The target is 16522_t:CDS:1 from Funneliformis geosporum.

Target sequence: MKNRWMSELEMIKQNPGQSVSDYAQKFKMLMQRVDTTGGFGQHYIISKFIRGLSPHLMTMVVGHSPQTLDAAITKAKEIETGFTIAQPVQQQQ

Starting minibinder sequence: SDPDLSIMTREQLLRVIENSREQIAITSKTIEDYLDAGDDGVADDIEWVKVLKRIIKLAEEALQ

Computed backbone of the complex, before any changes:
């Protein structure tokens, strides 16, 4: 079962200058077309998304070990903007 | 090009190493599952493992 969308999945990546939001939107749309049965494992989906990120985003997102696609997207957006999630009071680690 | 890890703390670098090793294990399992199912479309996954190994090497160098 080879289809056009599987070929696009193999090639999908964040292009130079492409925002994380745009990349993530295209990734989600492609995944919905390819994963018609919901049979892909979450780790595969997350890993595929991360592999397509620009090199510094990829490294930083791997370092945060996101457990869902939405978490991976959220973390990548935060790193892209250079912000952590703001807190009402600065929390200390 | 290689990411710049020189600005990361030791804790961040250790987390990158730990999480990258975990991702290597997960991706290697995915490769095995594809091959066991007769699906030889694993080239991208193999490249991802190489990228993760490179990230680990860079993080280890930054810790020195």
């Amino acid at each position: 079962m080879k289809n056009r969308w599987m070929s696009e999945l193999e090639m999908i990546k964040q292009n130079p200058g492409q925002s994380v939001s745009d990349y993530a939107q295209k990734f989600k749309m492609l995944m919905q077309r390819v994963d018609t049965t919901g049979g892909f494992g979450q780790h595969y989906i997350i890993s595929k998304f991360i592999r397509g990120l620009s090199p510094h985003l990829m490294t930083m997102v791997v370092g945060h070990s996101p457990q869902t696609l939405d978490a991976a997207i959220t973390k990548a957006k935060e790193i892209e903007t250079g912000f952590t999630i703001a807190q009402p009071v600065q929390q200390q680690q | 090009s290689d990411p710049d890890l020189s600005i990361m703390t030791r804790e961040q670098l250790l987390r990158v190493i730990e999480n990258s090793r975990e991702q290597i294990a997960i991706t290697s399992k995915t490769i095995e599952d594809y091959l066991d199912a007769g699906d030889d479309g694993v080239a991208d996954d193999i490249e991802w493992v190489k990228v993760l190994k490179r990230i680990i090497k860079l993080a280890e160098e930054a810790l020195q």

All structures and binding outcomes here are computational estimates, and none has been measured.

What does T30R do to the strength of the complex? It is predicted to strengthen it greatly. The starting design has no reliable placement on the target, whereas this candidate's R30, in the first helix, hydrogen-bonds to the backbone of target F40 and lies against Y44. Arginine probably supplies a reach and a polar tip that the short threonine cannot match. This becomes the best design so far.

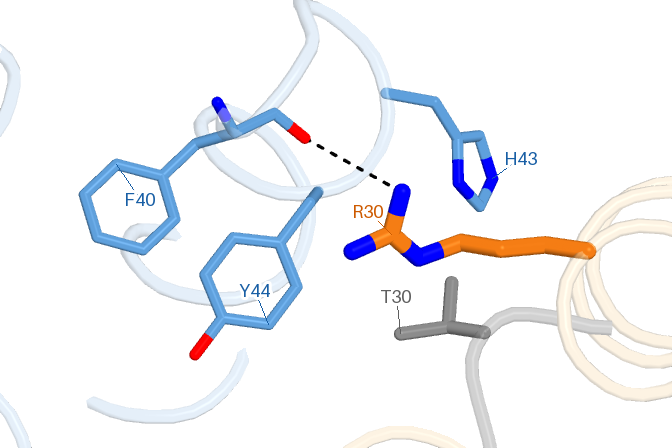
T30R beside target F40, H43 and Y44, with the old side chain gray, the new one orange and target residues blue. In every panel, a dashed line is a polar contact in that particular model; the text counts only contacts that most of the models share.

How is binding affected by D4K? Very negatively, by prediction. Binder D4, in the opening loop, only grazes target H56, yet with lysine there the model finds no dependable arrangement for the complex. So light a contact does not explain the loss, and the swap is dropped.

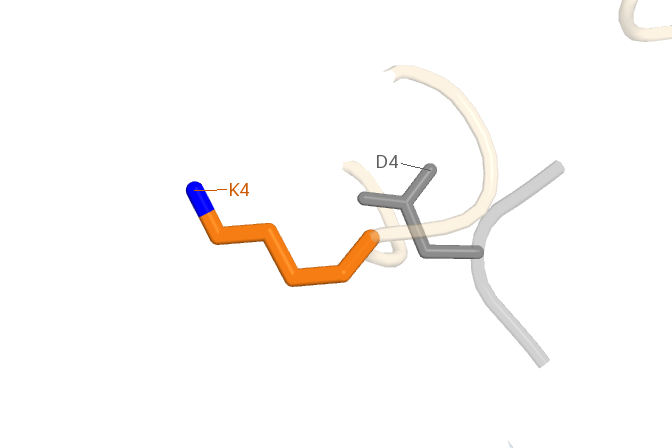
D4K, with no target residue near enough to be drawn.

How does R15K/N19H alter the interaction between binder and target? The modelled interaction is enhanced. In the first helix, K15 brushes target G63 just as arginine did. H19 keeps the asparagine's contact with target G63 and S65 but gives up its hydrogen bond to the G63 backbone. A flat ring may sit well over glycine, though neither swap can be credited alone. Both join T30R in the best design so far.

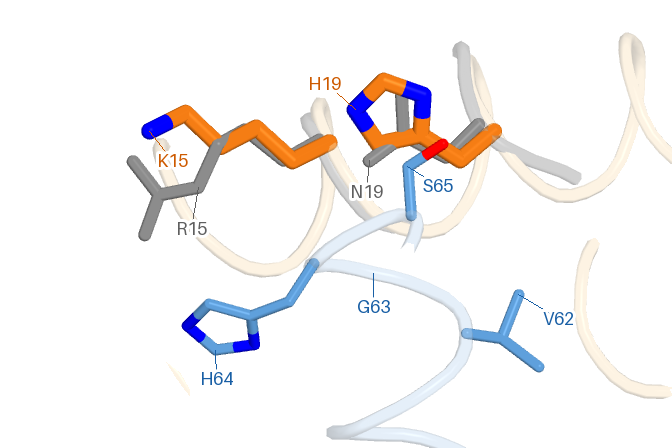
R15K/N19H with target V62, G63, H64 and S65.

Suppose D4T/E47D were introduced: what would happen to binding? It would probably weaken sharply. Loop residue T4 now rests on target H56 and M60, and D47 in the second helix forms a salt bridge with target R51, which glutamate hardly reached. However, binder P3 loses target P55 and T59, and binder L5 also leaves T59. The disturbed loop may cost more than the new contacts return, and neither swap is kept.

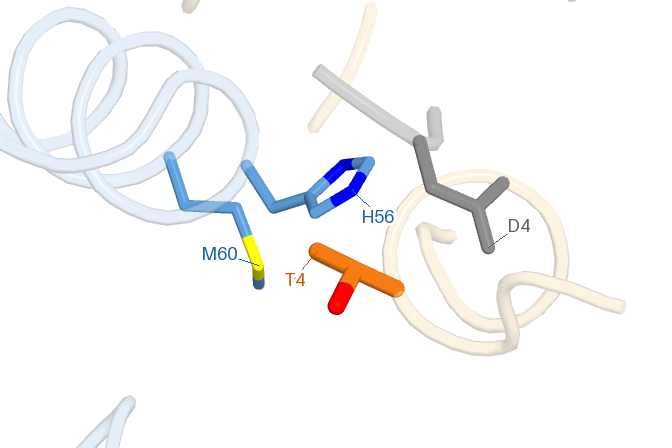
D4T with target H56 and M60, the old binder laid onto the new pose.

In which direction does D44N shift affinity for the target? Downward, with a large predicted drop. Binder D44, in the second helix, forms salt bridges with target K48 and R51 and a hydrogen bond with target Y44. Asparagine is similar in size and hydrogen-bonds to target S47 and R51, but it is neutral. Losing the salt bridges is the likely cause, and aspartate stays.

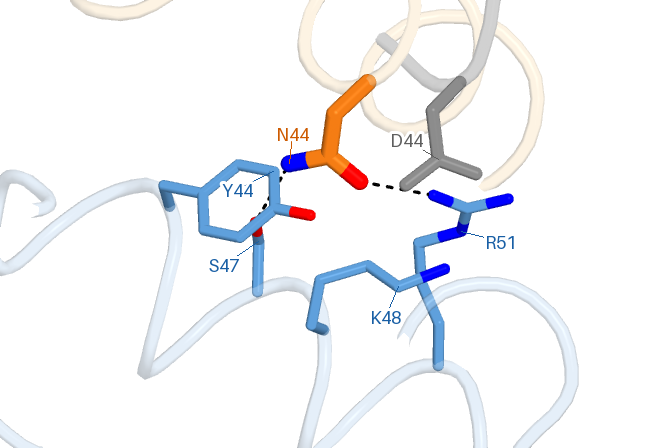
D44N with target Y44, S47, K48 and R51.

What does R30M do to the strength of the complex? It weakens it in the prediction. Methionine preserves the arginine's contact with target Y44 and adds H43, but has no charge and no side-chain hydrogen-bond donor. This suggests that position 30 contributes more than nonpolar surface, and R30 is retained.

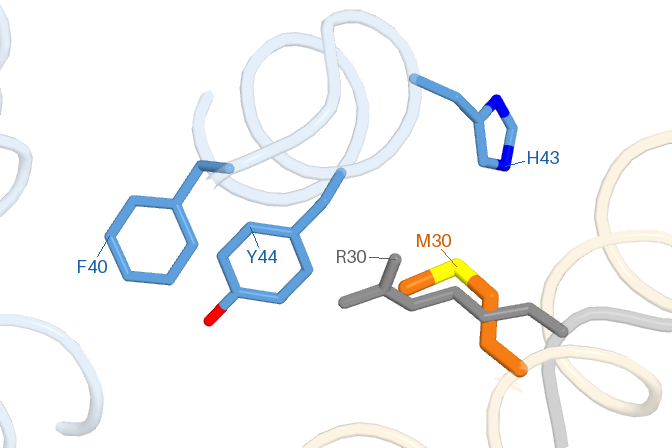
R30M with target F40, H43 and Y44.

How is binding affected by D44I? The computed effect is strongly negative, and the candidate cannot be placed with confidence. A branched hydrocarbon can replace neither the salt bridges to target K48 and R51 nor the hydrogen bond to target Y44. As with asparagine, the result points to a need for negative charge, so the swap is discarded.

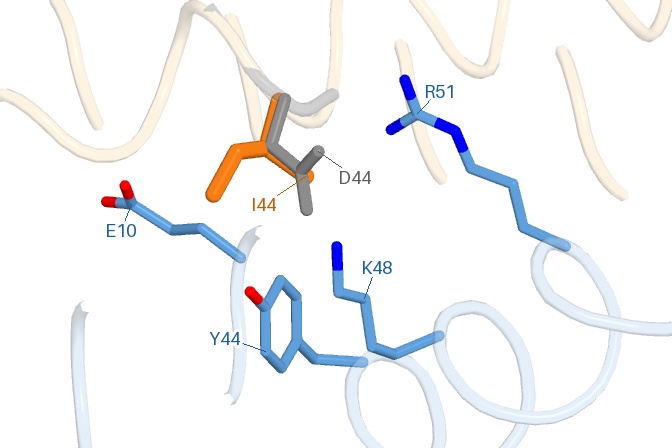
D44I laid onto the earlier design's pose, with target E10, Y44, K48 and R51.

How does L52W alter the interaction with the target? The predicted interaction is greatly diminished. Leucine in the second helix makes a nonpolar contact with target V62, while the tryptophan candidate has no trustworthy bound structure. The much larger ring may not fit the available space. Leucine remains.

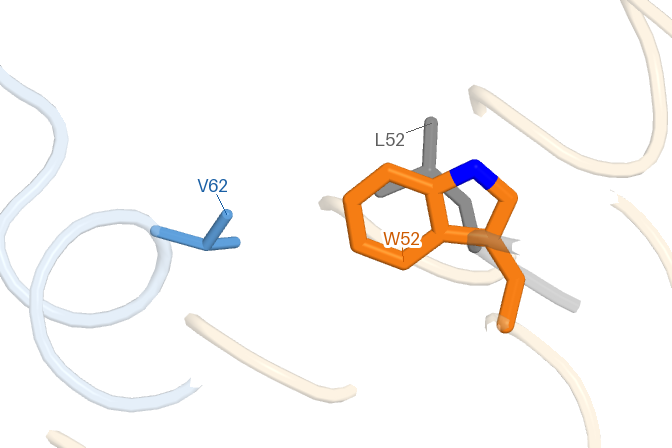
L52W with target V62.

Suppose V16K were introduced: what would happen to binding? It would likely become much weaker. V16, in the first helix, sits against target T59, and with lysine the binder no longer settles into a clear position. A long, charged side chain is plausibly hard to accommodate where a compact nonpolar one meets the target. Valine is kept.

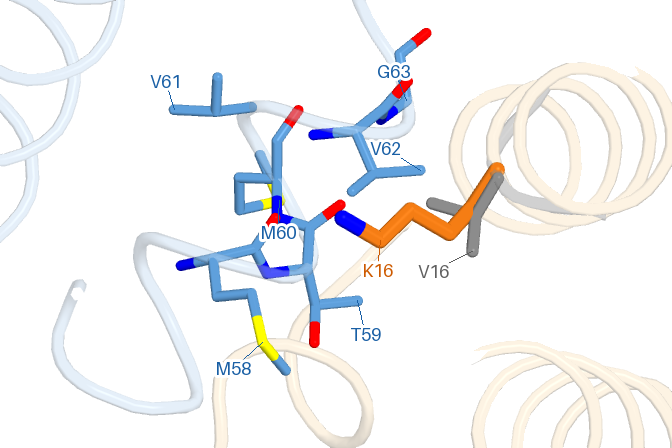
V16K laid onto the earlier design's pose, with target M58, T59, M60, V61, V62 and G63.

In which direction does W48Y shift affinity? Predicted affinity falls steeply. From the second helix, W48 spans target S47 and R51 on one side and M58 and V62 on the other. Tyrosine holds the polar pair but loses the hydrophobic pair, apparently because its smaller ring cannot cover the distance. Binder H19 picks up target V62, but the candidate is still set aside.

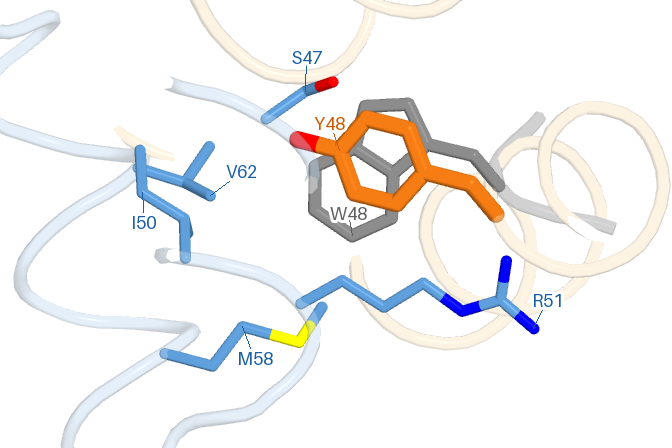
W48Y with target S47, I50, R51, M58 and V62.

What does I26T/R30F do to the strength of the complex? It is expected to weaken it substantially. Both first-helix positions keep their partners, T26 meeting target H43 and F30 meeting target Y44. Elsewhere, binder D44 gains contact with target E10 but loses its hydrogen bond to target Y44, and binder W48 parts from target S47. These shifts may matter, although the blame cannot be divided between the swaps. Both are dropped.

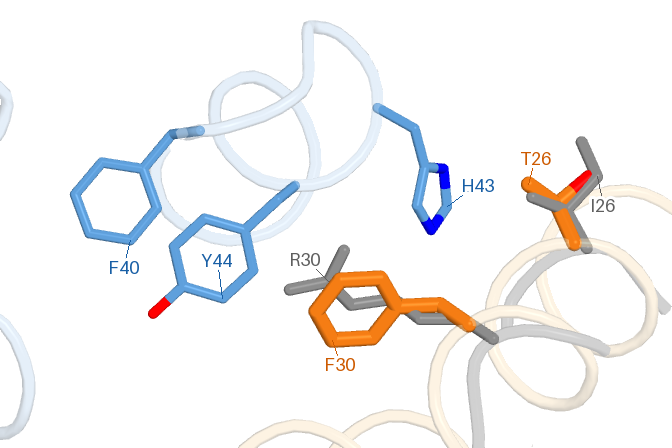
I26T/R30F with target F40, H43 and Y44.

How is binding affected by W48I? Very negatively in the model, which yields no convincing complex. Isoleucine is hydrophobic but lacks the broad ring that reaches across target S47, R51, M58 and V62. Taken with the tyrosine result, this suggests that tryptophan's size and shape matter, and W48 stays.

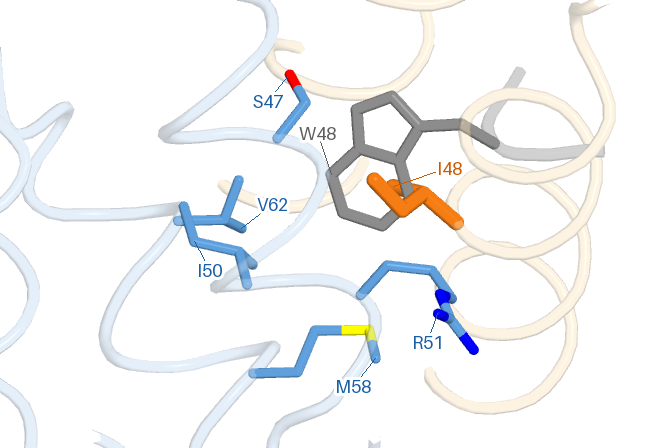
W48I with target S47, I50, R51, M58 and V62.

How does D2E alter the interaction with the target? It leaves the predicted interaction essentially unaltered. Either acid, near the start of the binder's opening loop, only skims target P55, so a little extra length with the same charge seems to make little difference. The best design so far keeps D2.

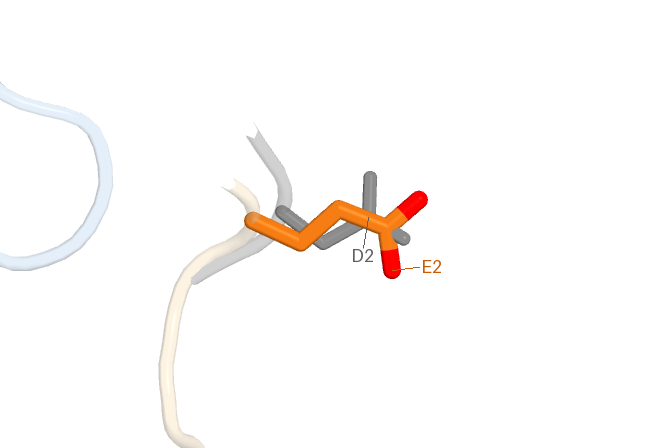
D2E, with no target residue near enough to be drawn.

Suppose R30I were introduced: what would happen to binding? It would probably weaken. Isoleucine touches target H43 instead of Y44. Binder T27 gains a hydrogen bond to target H43 and binder W48 reaches target I50, while binder P3 loses target T59. As with methionine, new contacts do not appear to replace arginine's long, charged side chain, which is retained.

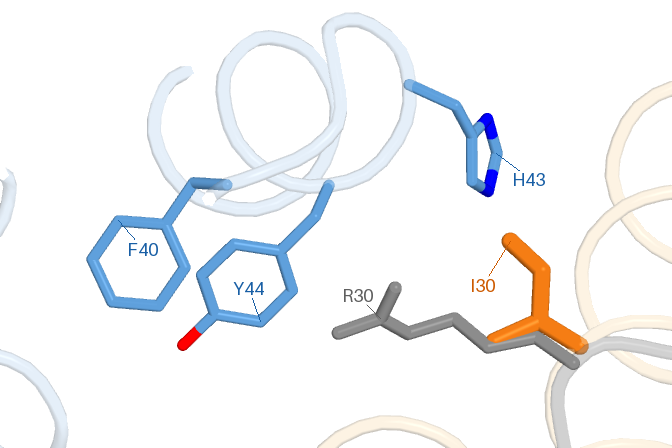
R30I with target F40, H43 and Y44.

In which direction does I7G shift affinity? Upward, according to the prediction. Neither residue at this loop position makes lasting contact with the target, but the neighbours rearrange. Binder P3 moves from target P55 and T59 to M58, while binder D4 gains contact with target P55 and a backbone hydrogen bond to T59. Binder V16 leaves target T59. Glycine's flexibility may let the loop seat itself more comfortably, and the swap enters the best design so far.

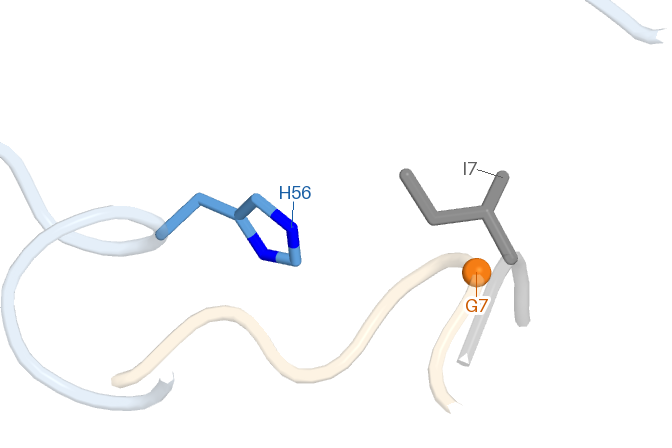
I7G with target H56.

What does D4S do to the strength of the complex? It weakens the modelled complex greatly. Serine keeps the aspartate's contacts with target P55 and H56, along with the backbone hydrogen bond to T59, so the contacts do not explain the result. The lost charge or an effect on loop shape could be responsible. D4 is kept.

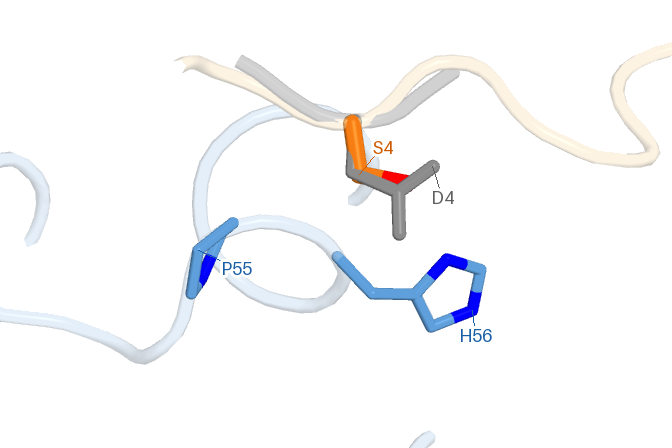
D4S with target P55 and H56.

How is binding affected by D4E/S6A? The predicted effect is severely negative. Beforehand, binder D4 engages target P55, H56 and T59, and binder S6 lightly touches H56. Afterwards, no reliable placement emerges. Glutamate preserves the charge, so its extra length may be the problem, but the loss of serine's hydroxyl could equally contribute. Neither loop swap is carried forward.

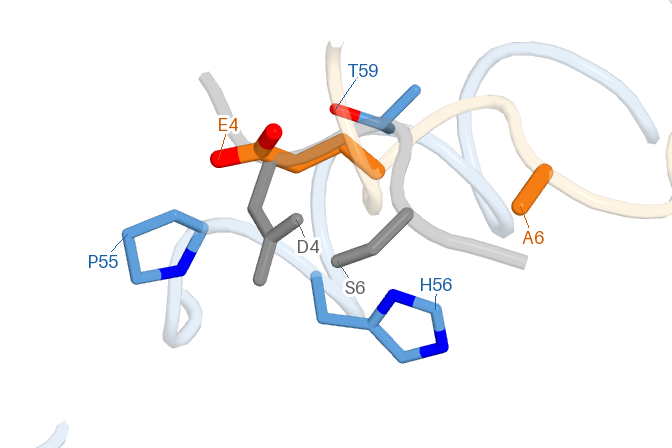
D4E/S6A with target P55, H56 and T59.

The best design overall carries I7G/R15K/N19H/T30R. Its interface is modelled with confidence, and it is predicted to bind far better than the starting design.

Final sequence: SDPDLSGMTREQLLKVIEHSREQIAITSKRIEDYLDAGDDGVADDIEWVKVLKRIIKLAEEALQ

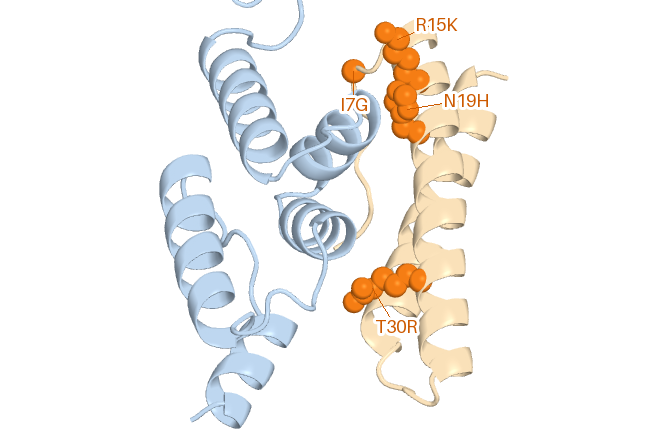
The whole final complex, with the target pale blue, the binder pale orange and side chains that differ from the start as orange spheres.

On the binder's second helix, the predictions favor an aspartate at 44, paired with target K48 and R51, and a tryptophan at 48, hydrogen-bonded to target S47 and covering I50, R51, M58 and V62. Nonpolar V51 and I55 extend this surface to target M58 and T59. On the first helix, they favor arginine at 30, reaching target Y44 and the F40 backbone. Binder Q23 and I26 meet target H43, binder V16 now lies against target G63, and binder H19, favored together with K15, covers target G63 and S65. In the opening loop, they favor aspartate at 4 and glycine at 7, with binder P3, L5 and M8 lying along target M58 to M60.

The same predictions argue against neutral residues at binder position 44, smaller side chains at 48, nonpolar ones at 30, lysine at 16 and a bulky ring at 52. They also discourage replacing binder D4, even when its contacts appear to survive.